A surface that mixes oily and polar groups asks two things of a binder: it must cover the hydrophobic side chains, and it must offer partners to the polar groups it takes away from water. The site considered here, on a bacterial DUF4367 domain-containing protein, is such a surface, assembled from helix, strand and loop. The binder is a nanobody, with residues numbered sequentially along the chain and not by an antibody scheme. Every structure and every statement about binding comes from prediction, with nothing measured.

The target sequence is: MNIRCLKGFILCFLTILCGSAQAAPLDPCALLTKQEAETLTGEGITAPELKDSHNPLGQRMCLYTTGTTSRLIQVSVIRTADMTPKVLKHGQSAAKVYQGTKEMLVPMEKVSGIGDDACWGTPGLHILKGETYVLISVGNTNKRENLDLARRIADKVLSRL

The starting nanobody is: QVQLVESGGGLVQAGGSLRLSCTASGRTFSILRMAWFRQAPGKEREFLATVIYEDDKTYYMDSVKGRFTISRDKGKNTVYLQMDSLKPEDTAVYYCTALAMDYGIKPYWGQGTQVTVSS

Predicted complex (target, then binder):
Amino acid sequence: MNIRCLKGFILCFLTILCGSAQAAPLDPCALLTKQEAETLTGEGITAPELKDSHNPLGQRMCLYTTGTTSRLIQVSVIRTADMTPKVLKHGQSAAKVYQGTKEMLVPMEKVSGIGDDACWGTPGLHILKGETYVLISVGNTNKRENLDLARRIADKVLSRL
Amino acid sequence: QVQLVESGGGLVQAGGSLRLSCTASGRTFSILRMAWFRQAPGKEREFLATVIYEDDKTYYMDSVKGRFTISRDKGKNTVYLQMDSLKPEDTAVYYCTALAMDYGIKPYWGQGTQVTVSS
């Protein structure tokens, strides 16, 4: 009669700890490390800062500041799963937010090979992948080197989605 | 939350002029660009003009170049659309739009203002 306690522990252990039904909202600071941002910019980066206003779209942003030029790099995410129930009930999604923003980007530059759809326009690189809208801002959109940097950041960010 | 309020719509004779204005208000936010769109009855909404706040560059739909001018008041978060040489085909609801930073990038739309150009 010694096996019942062991079976009970195994069953409780398996049923309770295997459940990961609730995930935290997507953390954009986990999508691009400080070291990756330093490598891509060639500058030191202050500690990445998570910004979260708790808005109904579940939008969160990670801010990276370069030490030499004081450039601001922003990785912003909206994920449909992170939206409030009220907004979801009214039919909102990451795709709809992306499309509504894209409509305002005139002139719009389409960017191929990134996510399901991507475009370049103020304030940066707009990307839709599945149910996630990613915005990467690295500086003035009139500079081609900023698109190049944003694409390299996108490679890191999207690999972790 | 940003709110957009348009004004200056109304009835005007063909060849006349109107000036639309739109003021953005709300708590802490930064405007990245503002634009004007219009929608005529039974037609798709169409872009007209935009101003990008970073460098004040402006862009226009070809059909309104030379007749419409977008401008802004830097001190008041206000954008204007000066519409000259109006035609009956310009009859539509005119919408102000903004792309703004409000702890994230968000698109905003005004309620619209009616412009009617009589022949």

In the starting model, the nanobody's framework residues Phe37, Arg45 and Trp109 meet Glu103 on a target helix, Arg45 through a salt bridge. CDR1 and CDR2 lie against target loops, while CDR3 stretches from the target's Met104 to its Lys51 and Ser53. Each variant is compared with the parent sequence, meaning the best design so far.

The first variant has isoleucine in place of Arg33 in CDR1, glutamate in place of Asp55 in CDR2 and arginine in place of Lys106 in CDR3. Predicted affinity is higher, and this becomes the parent sequence. Arg33 donated hydrogen bonds to the target backbone at Met104 and Val106 and lay against Leu105; isoleucine rests on the target's Thr122 instead. Glu55 only grazes the target's Asn140 and Asn142, losing the aspartate's bond to Asn142, and Arg106 lies on the target's Leu57 where lysine met Asn55. The binder's Glu54 also loses its bond to Asn140, while its Thr50 and Tyr59 gain the target's Val106. Nonpolar packing seems to compensate for lost hydrogen bonds, though no single substitution can yet take the credit.

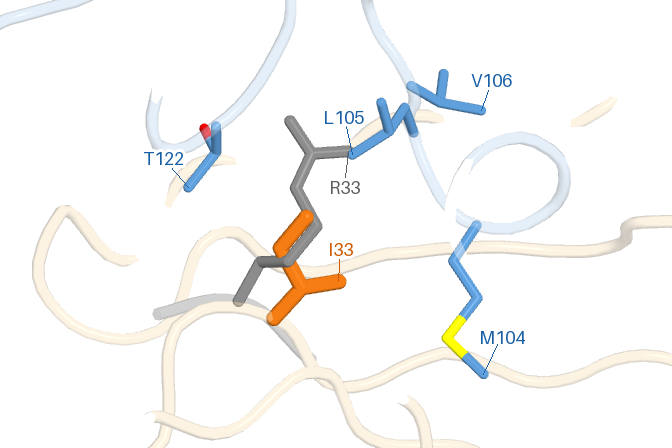
Isoleucine in place of Arg33 near the target's Met104, Leu105, Val106 and Thr122, with the old side chain gray, the new one orange and target residues blue. These views use one predicted model apiece and draw its polar contacts as dashes; the description keeps to bonds found in a majority of the models.

Lysine in place of Arg106, on its own, is disfavored by the calculation. The side chain leaves the target's Leu57 and returns to Asn55. Both residues are positively charged, so shape is the likelier explanation: arginine's flat guanidinium group can lie against a nonpolar side chain. Arginine stays.

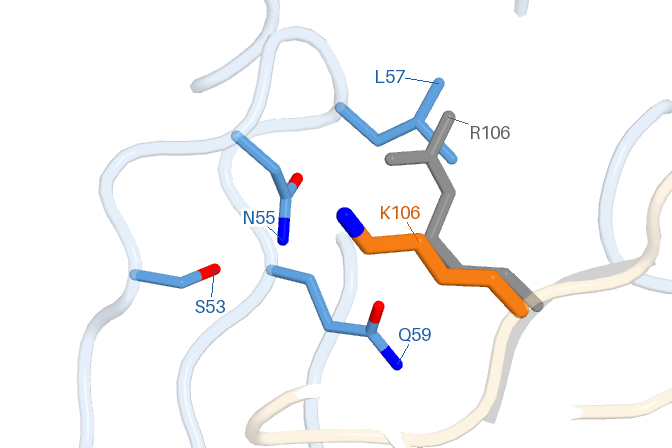
Lysine in place of Arg106, with the target's Ser53, Asn55, Leu57 and Gln59.

With phenylalanine in place of both Leu32 in CDR1 and Leu99 in CDR3, and valine in place of Tyr103 in CDR3, predicted affinity is far lower. In the parent sequence these residues touch the target's Pro123, Thr101 and Ser53, respectively. The variant has no reliably modelled binding mode, so its contacts are unknown. The rings may crowd spaces that suit leucine, or valine may fall short of tyrosine's reach. None of these changes is kept.

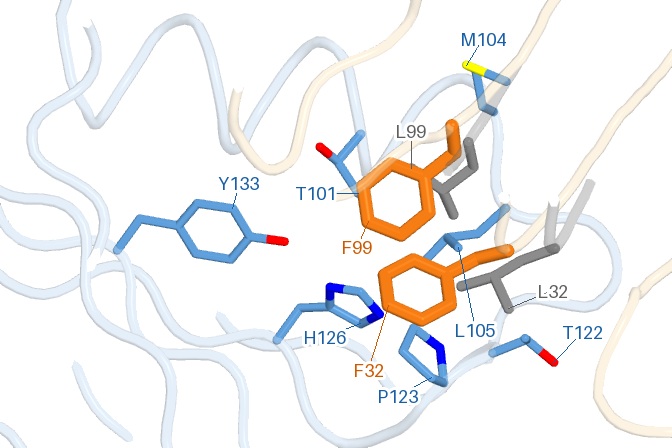
Phenylalanine in place of Leu32 and Leu99, with target residues including Thr101, Met104 and Pro123.

Threonine in place of Ile33 is favored by the calculation and is carried forward. Both side chains branch at the beta carbon, and both rest on the target's Thr122. Elsewhere, the binder's Ile105 gains the target's Thr101 while its Tyr59 leaves Val106. A small resettling of the interface may be responsible, since the local contact does not explain the gain.

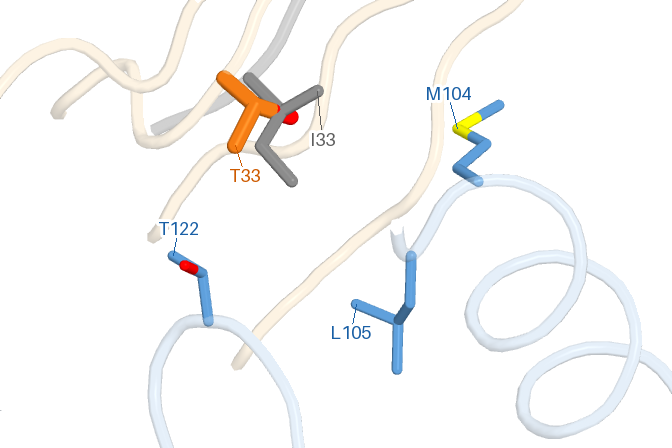
Threonine in place of Ile33, with the target's Met104, Leu105 and Thr122.

Leucine in place of Thr33 leaves predicted affinity essentially unchanged, and threonine remains. Leucine also sits against the target's Thr122. As it is larger and has no hydroxyl, threonine's earlier advantage is hard to attribute simply to size or polarity. The position appears to accept several uncharged side chains.

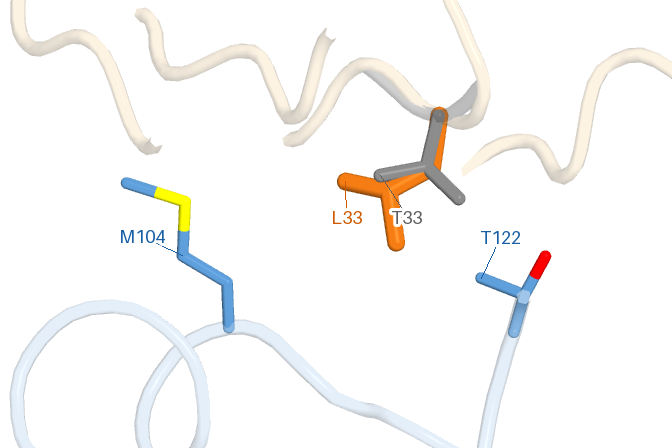
Leucine in place of Thr33, beside the target's Met104 and Thr122.

Predicted affinity is higher with proline in place of Ile105 in CDR3, which joins the parent sequence. Proline keeps the backbone hydrogen bond to the target's Gln59 and the packing on Thr101 and Leu135, but gives up Pro123 and Tyr133. Nearby, the binder's Asp102 now hydrogen-bonds to the target's Ser53 and Asn55, and its Tyr103 reaches Met61. Proline's ring restricts the backbone, so it plausibly holds the loop in a shape that brings these neighbors to their partners.

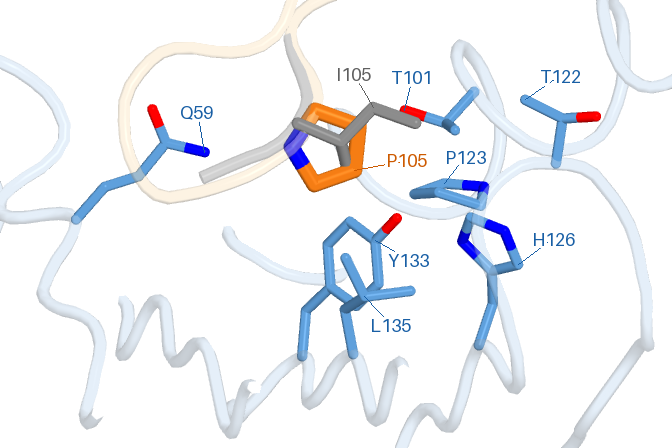
Proline in place of Ile105, with target residues including Gln59, Thr101, Tyr133 and Leu135.

Glycine in place of Leu32 is strongly disfavored by the calculation, and leucine stays. Leucine covers the ring of the target's Pro123, whereas glycine has no side chain to offer and also loosens the backbone. No dependable complex emerges, so either effect could be at work, but the result suggests that this CDR1 position needs nonpolar bulk.

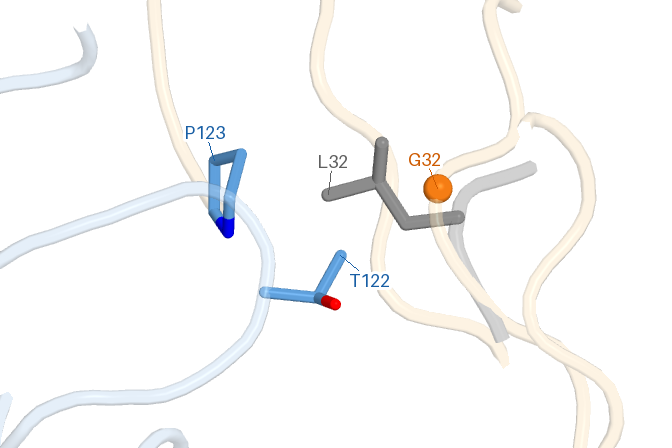
Glycine in place of Leu32, near the target's Thr122 and Pro123.

Leucine in place of Tyr59 in CDR2 gives a much lower predicted affinity and is dropped. Tyrosine lies on the target's Pro107, and leucine touches both Pro107 and Val106. The binder's Leu32 also gains the target's Thr122, while its Phe37 loses Glu103. These shifts hardly account for so large a drop. One possibility is that an aromatic face suits the proline ring better than a branched chain does; touching more residues need not mean fitting better.

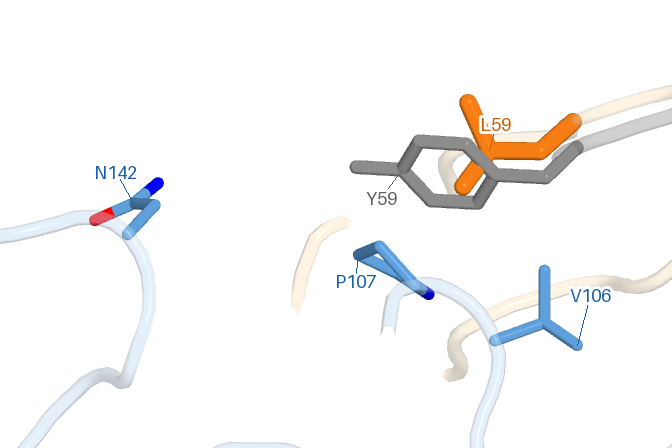
Leucine in place of Tyr59, with the target's Val106, Pro107 and Asn142.

Another variant combines histidine in place of Leu32, threonine in place of Glu55 and phenylalanine in place of Tyr103. The calculation strongly disfavors it, and the parent sequence stands. There, Leu32 covers the target's Pro123, Glu55 has by now formed hydrogen bonds with Asn140 and Asn142, and Tyr103 lies along the target's Lys51, Asp52, Ser53 and Met61, with a backbone hydrogen bond to Ser76. Histidine adds polarity, threonine shortens the reach and phenylalanine removes a hydroxyl. With no trustworthy model of the complex, these effects cannot be separated.

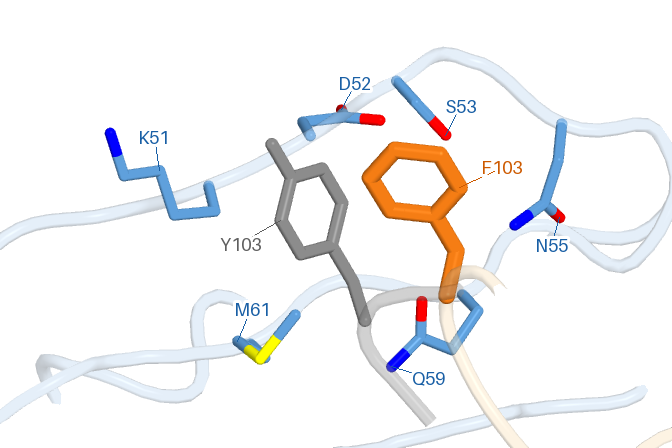
Phenylalanine in place of Tyr103, with target residues including Lys51, Asp52, Ser53 and Met61.

Glutamine in place of Arg27 in CDR1, aspartate in place of Glu55 and tyrosine in place of Leu99 together make predicted affinity far lower. The variant cannot be placed on the target with confidence and is set aside. Arg27 has no lasting target contact, and aspartate at 55 was accommodated in the starting design. Suspicion therefore falls on fitting a large ring where Leu99 meets the target's Thr101, although that substitution is not tested alone.

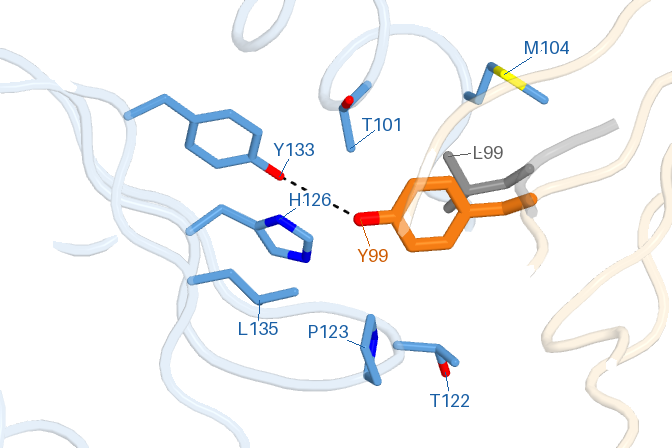
Tyrosine in place of Leu99, with target residues including Thr101, Met104 and Pro123.

Valine in place of Tyr59, with isoleucine in place of Met101 and glutamine in place of Pro105 in CDR3, is heavily disfavored by the calculation and is not kept. Its binding geometry is uncertain. The changes remove the aromatic ring from the target's Pro107, stiffen a side chain that only brushed the target's Gln74, Pro123 and Leu135, and replace proline with a flexible polar residue beside Leu135. The earlier single substitutions at 59 and 105 make both positions plausible contributors.

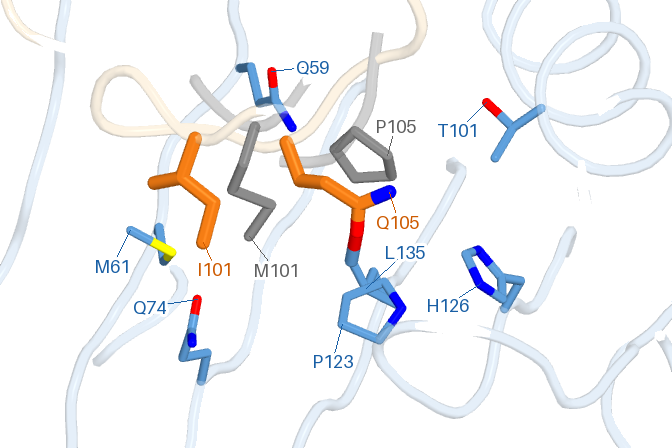
Glutamine in place of Pro105 and isoleucine in place of Met101, with target residues including Gln59, Gln74, Pro123 and Leu135.

Within CDR1, aspartate in place of Phe29 and isoleucine in place of both Leu32 and Thr33 give a higher predicted affinity, and all are carried forward. Position 29 has no persistent target contact before or after, while 32 and 33 keep the target's Pro123 and Thr122. The binder's Met101 now settles on the target's Pro123 and Leu135, and Tyr59 takes over Val106 from Thr50, although Glu55 loses its bonds to Asn140 and Asn142. Better nonpolar packing may again outweigh polar contacts. Isoleucine at 33 previously fared worse than threonine, so either its effect depends on its surroundings or the other changes make up for it.

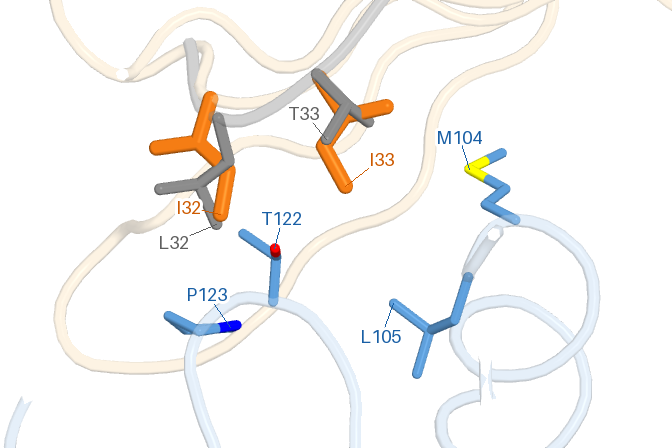
Isoleucine in place of Leu32 and Thr33, with the target's Met104, Leu105, Thr122 and Pro123.

Predicted affinity is much lower with isoleucine in place of Pro105, so proline stays. Proline here contacts the target's Ile78, Tyr133 and Leu135; isoleucine exchanges Ile78 for Thr101 and Pro123 and keeps the backbone bond to Gln59. The binder's Thr50 and Leu99 also gain packing, on the target's Val106 and Met104. However, the binder's Asp102 loses its hydrogen bonds to the target's Ser53 and Asn55. Those bonds arrived with proline and leave with it, supporting the inference that proline organizes the loop.

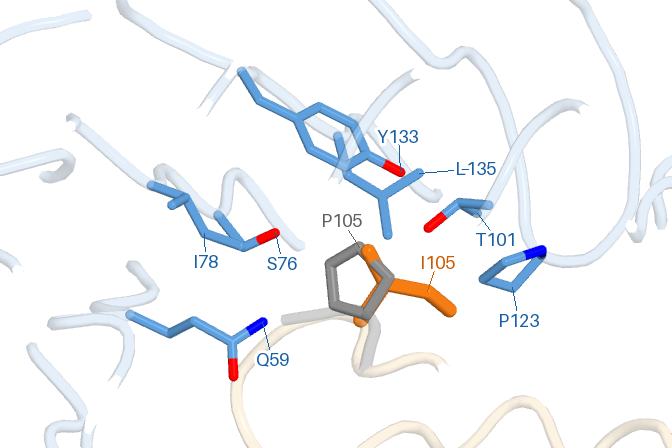
Isoleucine in place of Pro105, with target residues including Gln59, Ile78, Tyr133 and Leu135.

The calculation strongly disfavors glycine in place of both Glu54 and Tyr59 in CDR2, combined with glutamine in place of Arg106, and the parent sequence is retained. Glu54 only skims the target's Asn140, but Tyr59 covers Val106 and Pro107, and Arg106 lies along Leu57 and Gln59. No convincing complex is found. Losing the tyrosine and arginine is a likely cause, as each was costly to replace alone, and the glycines may also slacken CDR2.

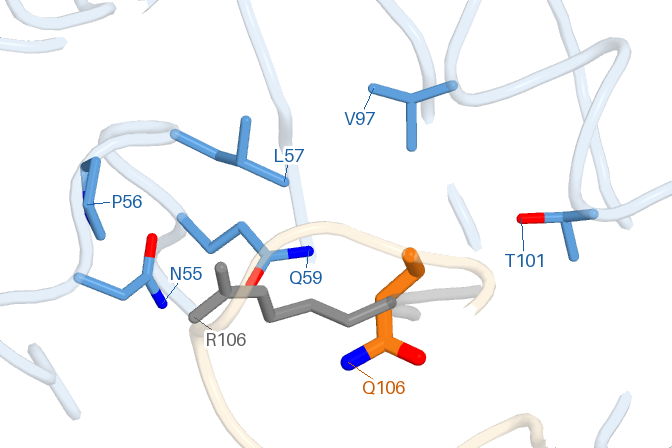
Glutamine in place of Arg106, laid onto the parent's pose, with target residues including Asn55, Leu57 and Gln59.

With glutamate in place of Thr97, at the base of CDR3, predicted affinity is far lower, and threonine is kept. Threonine sits against Met104 on the target helix. The variant gives no reliable pose, but a longer, charged side chain would probably be crowded here and would pay to shed its water beside a nonpolar methionine.

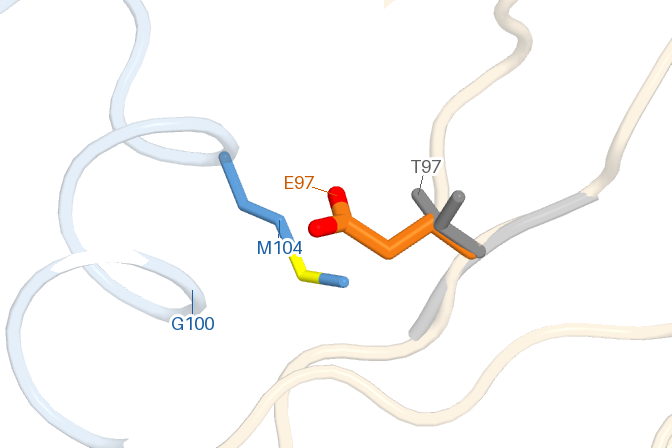
Glutamate in place of Thr97, laid onto the parent's pose, near the target's Gly100 and Met104.

The best design overall is the parent sequence carrying Asp29, Ile32, Ile33, Glu55, Pro105 and Arg106. Its predicted affinity is far higher than that of the starting nanobody, and its interface is modelled with confidence.

Its sequence is: QVQLVESGGGLVQAGGSLRLSCTASGRTDSIIIMAWFRQAPGKEREFLATVIYEEDKTYYMDSVKGRFTISRDKGKNTVYLQMDSLKPEDTAVYYCTALAMDYGPRPYWGQGTQVTVSS

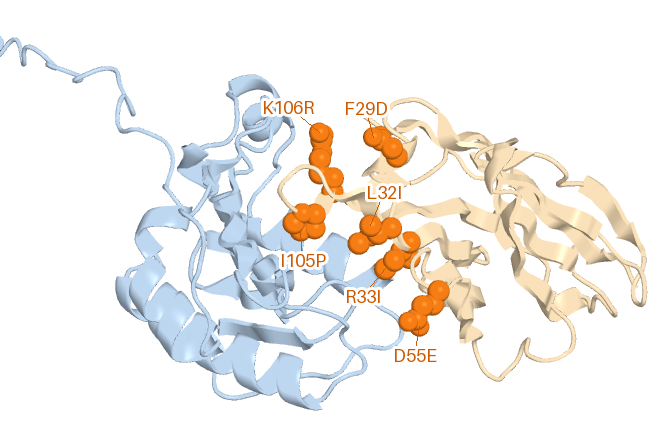
The final complex, with the target pale blue, the binder pale orange and side chains that differ from the start as orange spheres.

Against this target, the predictions favor close nonpolar packing combined with a well-shaped CDR3. On the binder, they favor leucine or isoleucine at 32 over the target's Pro123, a modest uncharged residue at 33 against Thr122, tyrosine at 59 over Val106 and Pro107, and arginine at 106 along Leu57. Proline is preferred at 105, where it meets a hydrophobic patch around the target's Leu135 and appears to position the binder's Asp102 for bonding to Ser53 and Asn55. The binder's Thr97, Leu99 and Tyr103 and its framework contacts with the target's Glu103 and Met104 persist, though the framework is not varied. Hydrogen bonds to the target's Asn140 and Asn142 appear dispensable.

The predictions argue against glycine at binder position 32, loss of the ring at 59, glutamate at 97, isoleucine at 105 and lysine at 106. Aromatic residues at 32 and 99 and replacements for Tyr103 are also suspect, but are seen only alongside other substitutions.